Substitutions in a nanobody against an Asgard ArsR family regulator

The target was an ArsR family transcriptional regulator from the Asgard group.

Target sequence: MPGMKEKLDRSEAILKKKRNTRQGLKMRNKILKYLFEAETHRATAPEIAENIDESYRVVTYHLSNMLQEKVVEKEKHSHINIWKITGLGQQTIRKWIEQNSKKD

Starting nanobody (VHH), numbered sequentially along the chain: QVQLVETGGGLVQPGGSLRLSCTASGFTVSKKQMTWYRQAPGKQRELVAVISSRRGTRNYTDSVRGRFTISRDNTKNMVYLQMNSLKPEDTAVYYCNVVSDLSWGQGTQVTVSS

Every structure and binding outcome described here came from computation, and none was measured in an experiment.

With S53Q in CDR2, the binder was predicted to fall far short of the starting design, which remained the baseline. Ser53 had hydrogen-bonded to Glu47, on a target helix, through both its backbone and its hydroxyl. The glutamine variant could not be placed reliably on the target, so there were no new contacts to inspect. The longer side chain may not have fitted where the backbone came so close to the helix.

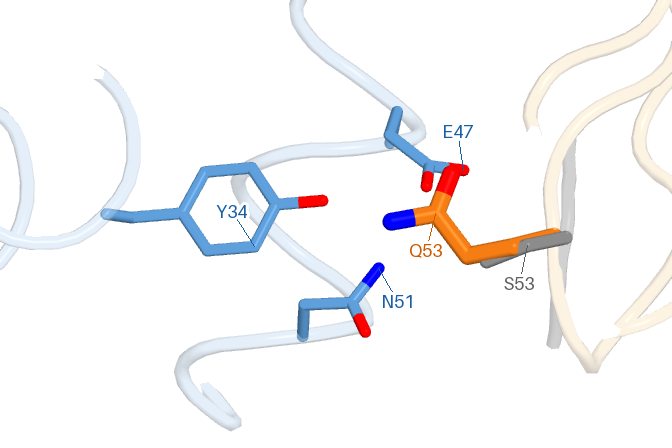
S53Q laid onto the baseline pose, with the old side chain in gray, the new one in orange, and target residues Tyr34, Glu47 and Asn51 in blue. Each close-up shows one of several predicted models, with close polar atoms joined by dashes; only those that persist from model to model count as bonds in the text.

The prediction for D101L, in CDR3, was that it weakened binding, and it was not kept. Asp101 had only grazed the target's Arg42, whereas Leu101 lay against the target's Glu39 in a shifted pose. The binder's Lys31, Gln33 and Tyr37 found new hydrogen bonds, but Gln33 lost contacts with target Ala43 and the Thr44 backbone, and binder Leu47 left target His77. The contacts given up were apparently worth more than those gained.

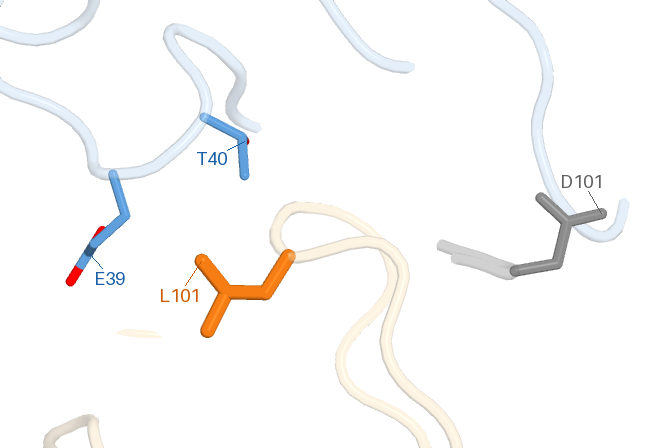
D101L with target Glu39 and Thr40, the old binder laid onto the new pose.

Edited by S52F in CDR2, the binder was expected to bind far less strongly, so serine stayed. Ser52 had hydrogen-bonded to Glu50 on the target helix. Phe52 instead sat against the target's Glu37, Ala38 and Glu39, in a different pose altogether. A phenyl ring cannot replace a hydroxyl as a hydrogen-bond donor, and its bulk probably kept CDR2 from settling on the helix.

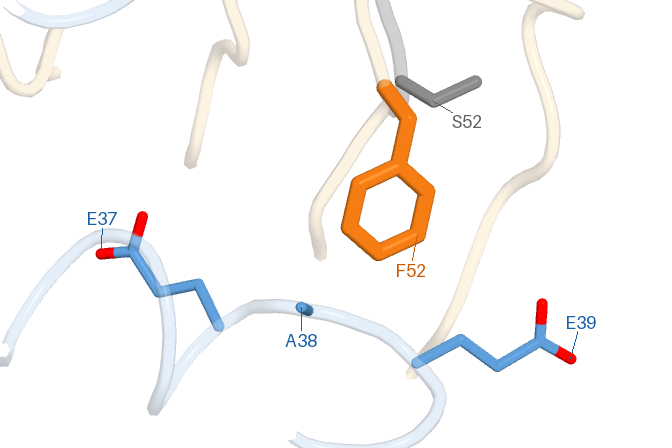
S52F with target Glu37, Ala38 and Glu39, the old binder laid onto the new pose.

G56N was tried in CDR2, and modelled binding held about steady. Neither glycine nor asparagine made a lasting contact with the target here, which suggested that the added amide had little to engage. The baseline kept Gly56.

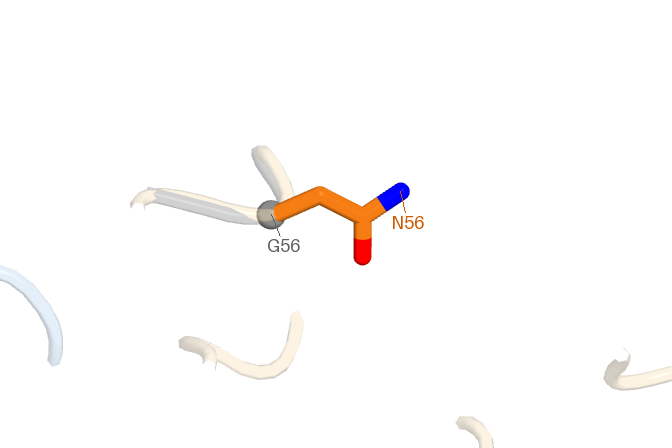
G56N, with no target residue near enough to be drawn.

With R55S in place, also in CDR2, the binder underperformed the baseline in the prediction, and the variant was dropped. Arg55 had made a backbone hydrogen bond to the target's Glu50 and rested against that residue. Ser55 kept the backbone bond and added a side-chain one, but gave up the packing. Nearby, binder Thr57 lost its contacts with target Pro46 and Glu50. A long side chain at position 55 may have helped seat this stretch of the loop in a way that an extra hydrogen bond could not.

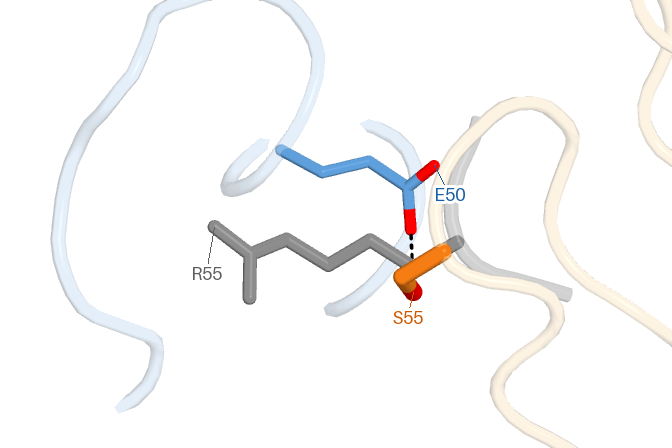
R55S beside target Glu50.

S53E was predicted to weaken binding severely and was discarded. The hydrogen bonds from Ser53 to the target's Glu47 gave way, as with glutamine, to a complex with no dependable arrangement. Glutamate would have put a negative charge beside Glu47, but since neutral glutamine had also fared badly, size was the likelier common cause.

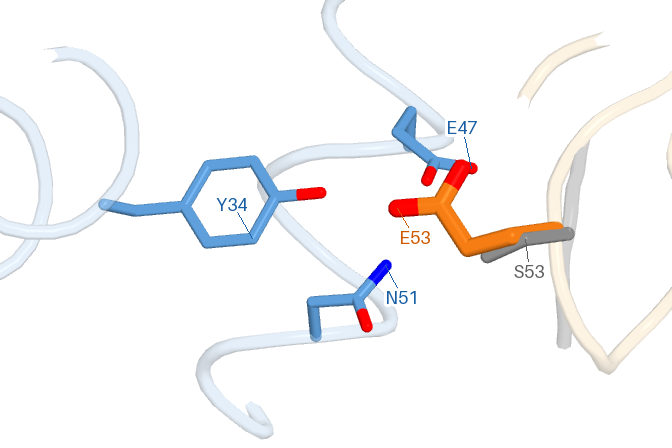
S53E laid onto the baseline pose, with target Tyr34, Glu47 and Asn51.

Once V50F was made in CDR2, the binder was computed to hold the target much less strongly, and the baseline stood. Val50 had nestled against Thr44 and Ile80 of the target. Phe50 contacted the target's Glu39 instead, with the binder docked differently. The space that suited a compact aliphatic side chain seemed too small for an aromatic ring.

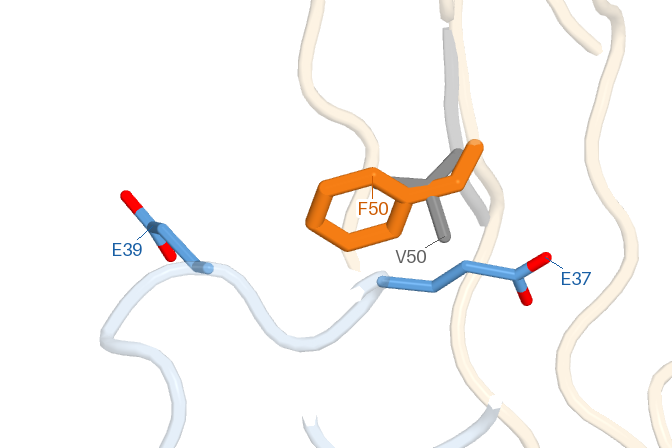
V50F with target Glu37 and Glu39, the old binder laid onto the new pose.

The next variant carried T57R in CDR2; predicted binding dropped sharply, and threonine was retained. Thr57 had both packed against the target's Pro46 and hydrogen-bonded to its Glu50, a dual role suited to a side chain with a methyl and a hydroxyl. No trustworthy pose emerged with arginine. Its charge complemented the acidic helix in principle, but it was probably too long for this position.

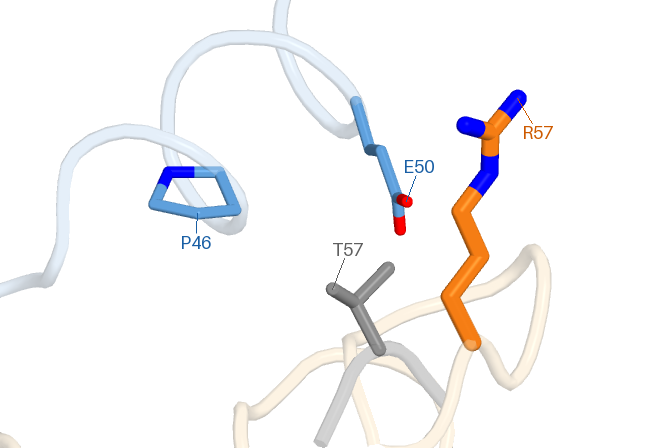
T57R near target Pro46 and Glu50.

With V99L in CDR3, the binder was predicted to outperform the baseline, and this variant became the new baseline. Val99 had touched the target's Arg42 and Ile82 and made a backbone hydrogen bond to its Thr40. Leu99 kept Ile82 and reached Ala43, letting go of Arg42 and Thr40, while binder Gln33 lost a hydrogen bond to target Thr44. The longer side chain presumably filled the nonpolar patch at Ala43 and Ile82 well enough to outweigh those losses.

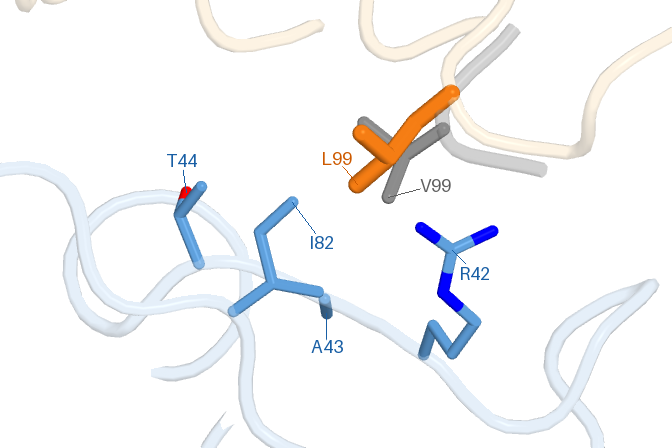
V99L among target Arg42, Ala43, Thr44 and Ile82.

The computed effect of L99A, at the same position, was a large weakening of binding, so leucine stayed. Ala99 no longer reached the target's Ala43 or Ile82 and only brushed its Thr40 and Arg42. Binder Gln33 lost its hold on target Ala43 and the Arg42 backbone, and binder Leu47 came off target Ile80. New hydrogen bonds from the binder's Gln33 and Ser53 did not compensate. The order of leucine over valine, with alanine far behind leucine, suggested that hydrophobic reach mattered here.

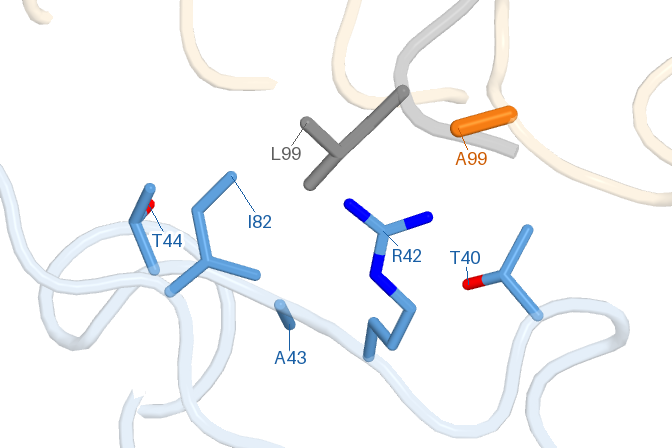
L99A among target Thr40, Arg42, Ala43, Thr44 and Ile82.

Carrying V50Y in CDR2, the binder was expected to bind far more weakly, and the substitution was rejected. In this baseline Val50 lay against the target's Ile80, whereas Tyr50 met its Thr44 and the pose shifted. Binder Arg54 lost its salt bridge to target Asp53 and its hydrogen bond to the Glu50 backbone, and binder Asp62 lost a backbone hydrogen bond to target Ser78. As with phenylalanine, the ring appeared to fit only by displacing the binder.

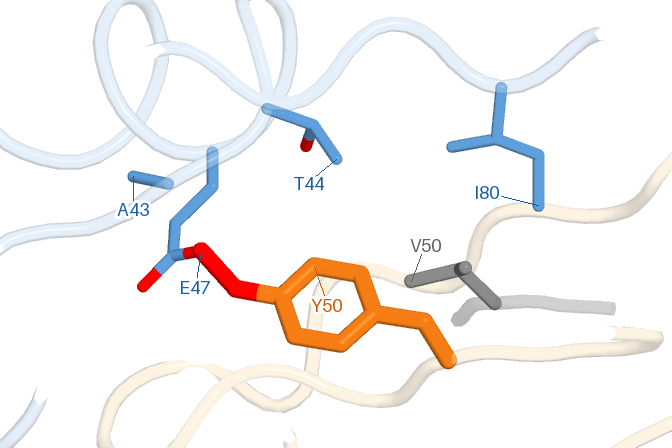
V50Y with target Ala43, Thr44, Glu47 and Ile80.

S53N was tried in CDR2; binding fell steeply in the model, and Ser53 was kept. Asn53 preserved serine's hydrogen bonds to the target's Glu47, packed against that residue and added a hydrogen bond to target Asn51. Binder Gln33 also regained its bond to target Thr44. These contacts did not explain the result.

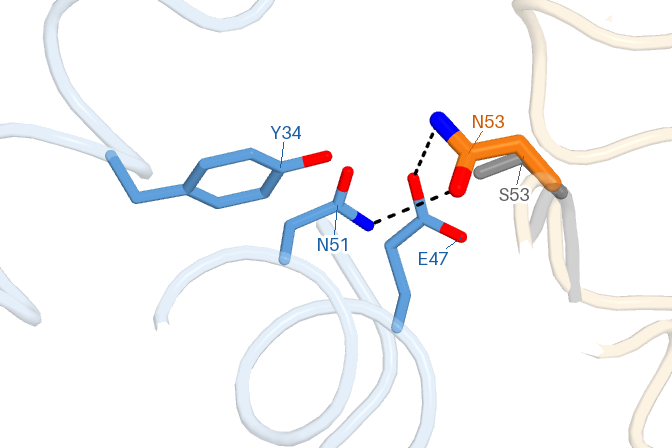
S53N beside target Tyr34, Glu47 and Asn51.

With S53T in place, the binder roughly matched the baseline in predicted binding, and the substitution was not carried forward. Thr53 made the same kinds of contact with target Glu47 and Asn51 as asparagine had. Elsewhere, binder Arg54 gained packing against Asn51, and binder Asp101 lost a salt bridge to target Arg42. Of the residues tried at position 53, only serine and threonine were tolerated, which pointed to a preference for a short side chain bearing a hydroxyl.

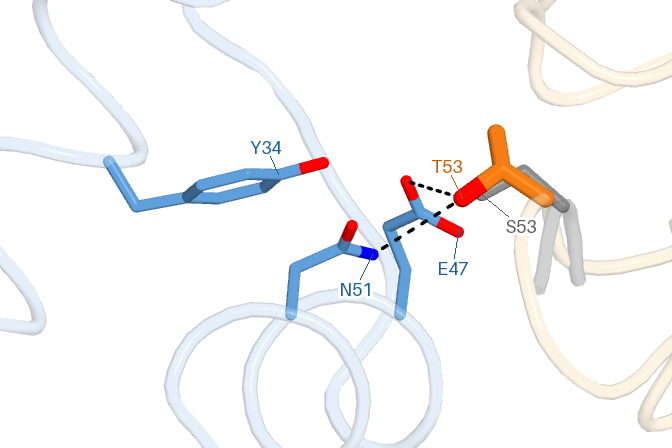
S53T beside target Tyr34, Glu47 and Asn51.

N59Q, in CDR2, was predicted to strengthen binding, and it joined V99L in the baseline. Asn59 had rested against the target's Ile80. Gln59 kept that contact and extended to Pro46 on the target helix. Binder Gln33 also recovered its hydrogen bond to target Thr44, and binder Arg54 settled against target Asn51. The extra methylene plausibly let the side chain span from Ile80 to Pro46 while remaining polar at its tip.

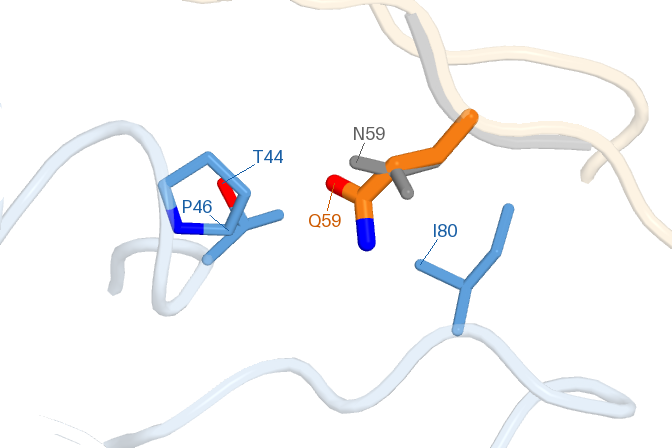
N59Q with target Thr44, Pro46 and Ile80.

After the CDR2 substitution R55K, the binder was expected to bind about as strongly as before, and the baseline kept arginine. Lys55 reproduced both the backbone hydrogen bond to the target's Glu50 and the packing against it, although binder Asp62 no longer packed against target His79. Set beside the serine variant, this suggested that a long, basic side chain served here whether or not it ended in a guanidinium group.

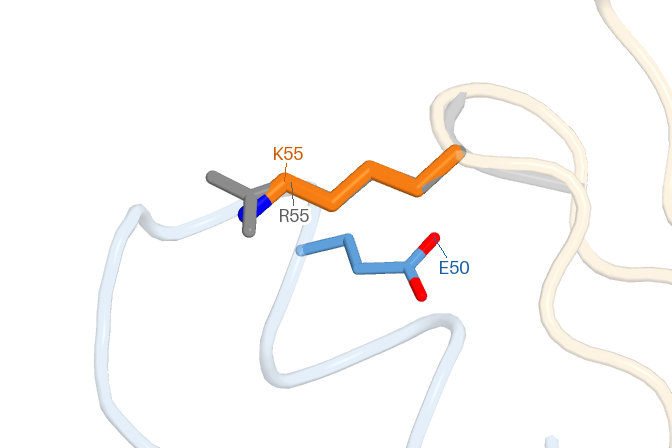
R55K beside target Glu50.

R54I was tried at the neighbouring position, and computed binding stayed about level. Arg54 had formed a salt bridge with the target's Asp53, hydrogen-bonded to the backbone of its Glu50, and leaned on Glu50 and Asn51. Ile54 retained only the packing. The polar contacts therefore seemed to add little on balance, as often happens when water competes for charged groups. Arg54 remained in the baseline.

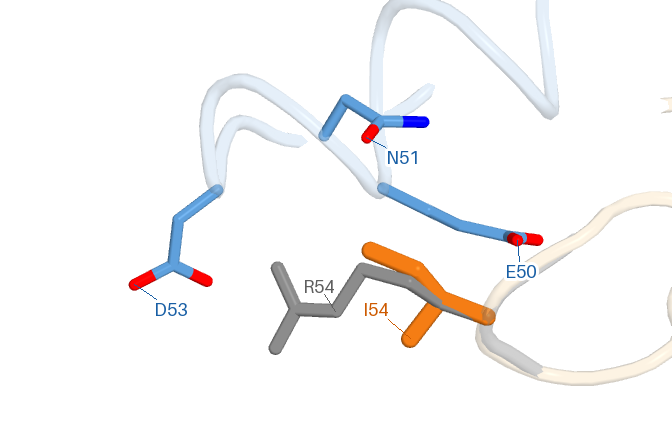
R54I with target Glu50, Asn51 and Asp53.

With L102V in CDR3, the binder was modelled as about equal to the baseline, which was left unchanged. Leu102 had made only glancing contact with the target's Glu39, and Val102 made no persistent contact at all. Binder Gln33 lost its hydrogen bond to target Thr44 at no evident cost. Position 102 probably lay too near the edge of the interface for a small trim to matter.

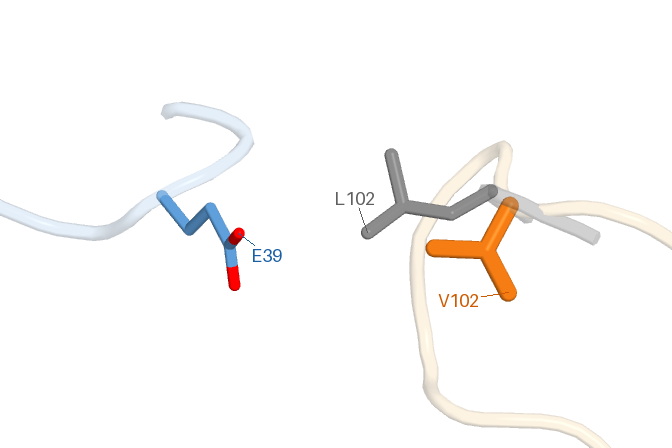
L102V near target Glu39.

The prediction for S100G, in CDR3, was stronger binding, and it was taken into the baseline. Ser100 had packed against the target's Thr40, whereas Gly100 only skimmed Thr40 and Arg42. The gains appeared elsewhere: binder Leu99 made a backbone hydrogen bond to Thr40, as Val99 once had, and binder Gln59 hydrogen-bonded to target Thr44. Meanwhile binder Gln33 gave up a bond to Thr44, and binder Arg54 stopped packing against target Glu50 and Asn51. Glycine's small size and backbone freedom may have let position 99 combine leucine's packing with the earlier hydrogen bond.

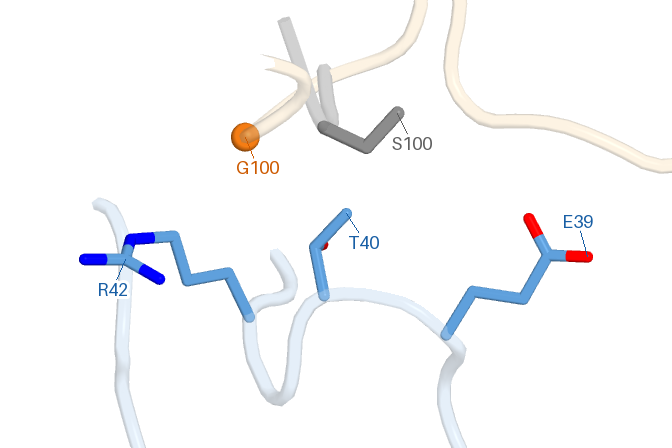
S100G with target Glu39, Thr40 and Arg42.

The best design overall carried V99L, N59Q and S100G. It was predicted to bind far better than the starting nanobody, and its interface was modelled with confidence.

Final sequence: QVQLVETGGGLVQPGGSLRLSCTASGFTVSKKQMTWYRQAPGKQRELVAVISSRRGTRQYTDSVRGRFTISRDNTKNMVYLQMNSLKPEDTAVYYCNVLGDLSWGQGTQVTVSS

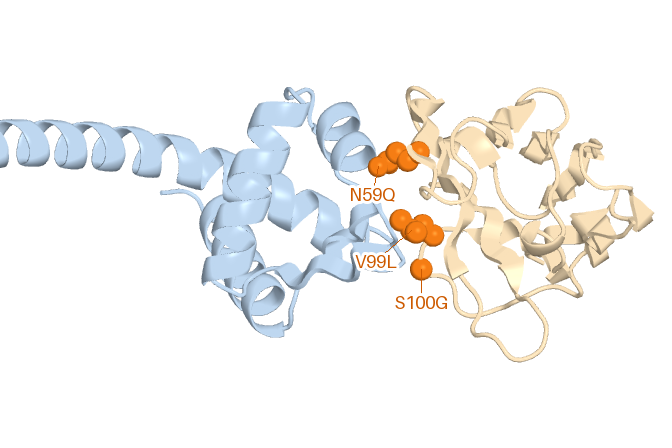
The whole final complex, with the target in pale blue, the binder in pale orange, and the substitutions N59Q, V99L and S100G marked by orange spheres.

Taken together, the predictions favored a binder that met the target's acidic helix with small hydroxyl side chains and backbone hydrogen bonds from CDR2. Binder Ser52 and Thr57 engaged target Glu50, and serine or threonine at position 53 engaged target Glu47. Arginine or lysine suited position 55, while position 54 accepted isoleucine as readily as arginine. Around the target's nonpolar residues, they favored modest gains in reach: a compact Val50 stayed against target Ile80, glutamine at 59 spanned target Pro46 and Ile80, and leucine at 99 covered target Ala43 and Ile82, with glycine beside it at 100.

The rest of the modelled interface was never varied, so its preferences remained untested. Binder Lys32 paired with target Glu39, Gln33 bonded to the target backbone at Arg42 and Thr44, and the framework residues Leu47, Thr61 and Asp62 held the target segment from His77 to Ile80.

The predictions disfavored aromatic rings at binder positions 50 and 52, amide or acidic side chains at 53, arginine at 57, leucine at 101, and shortening 55 to serine or 99 to alanine. The substitutions tried at 56 and 102 made little difference. Against this target, the predictions tended to favor side chains of the appropriate size and shape over ones that merely offered another hydrogen bond or a complementary charge.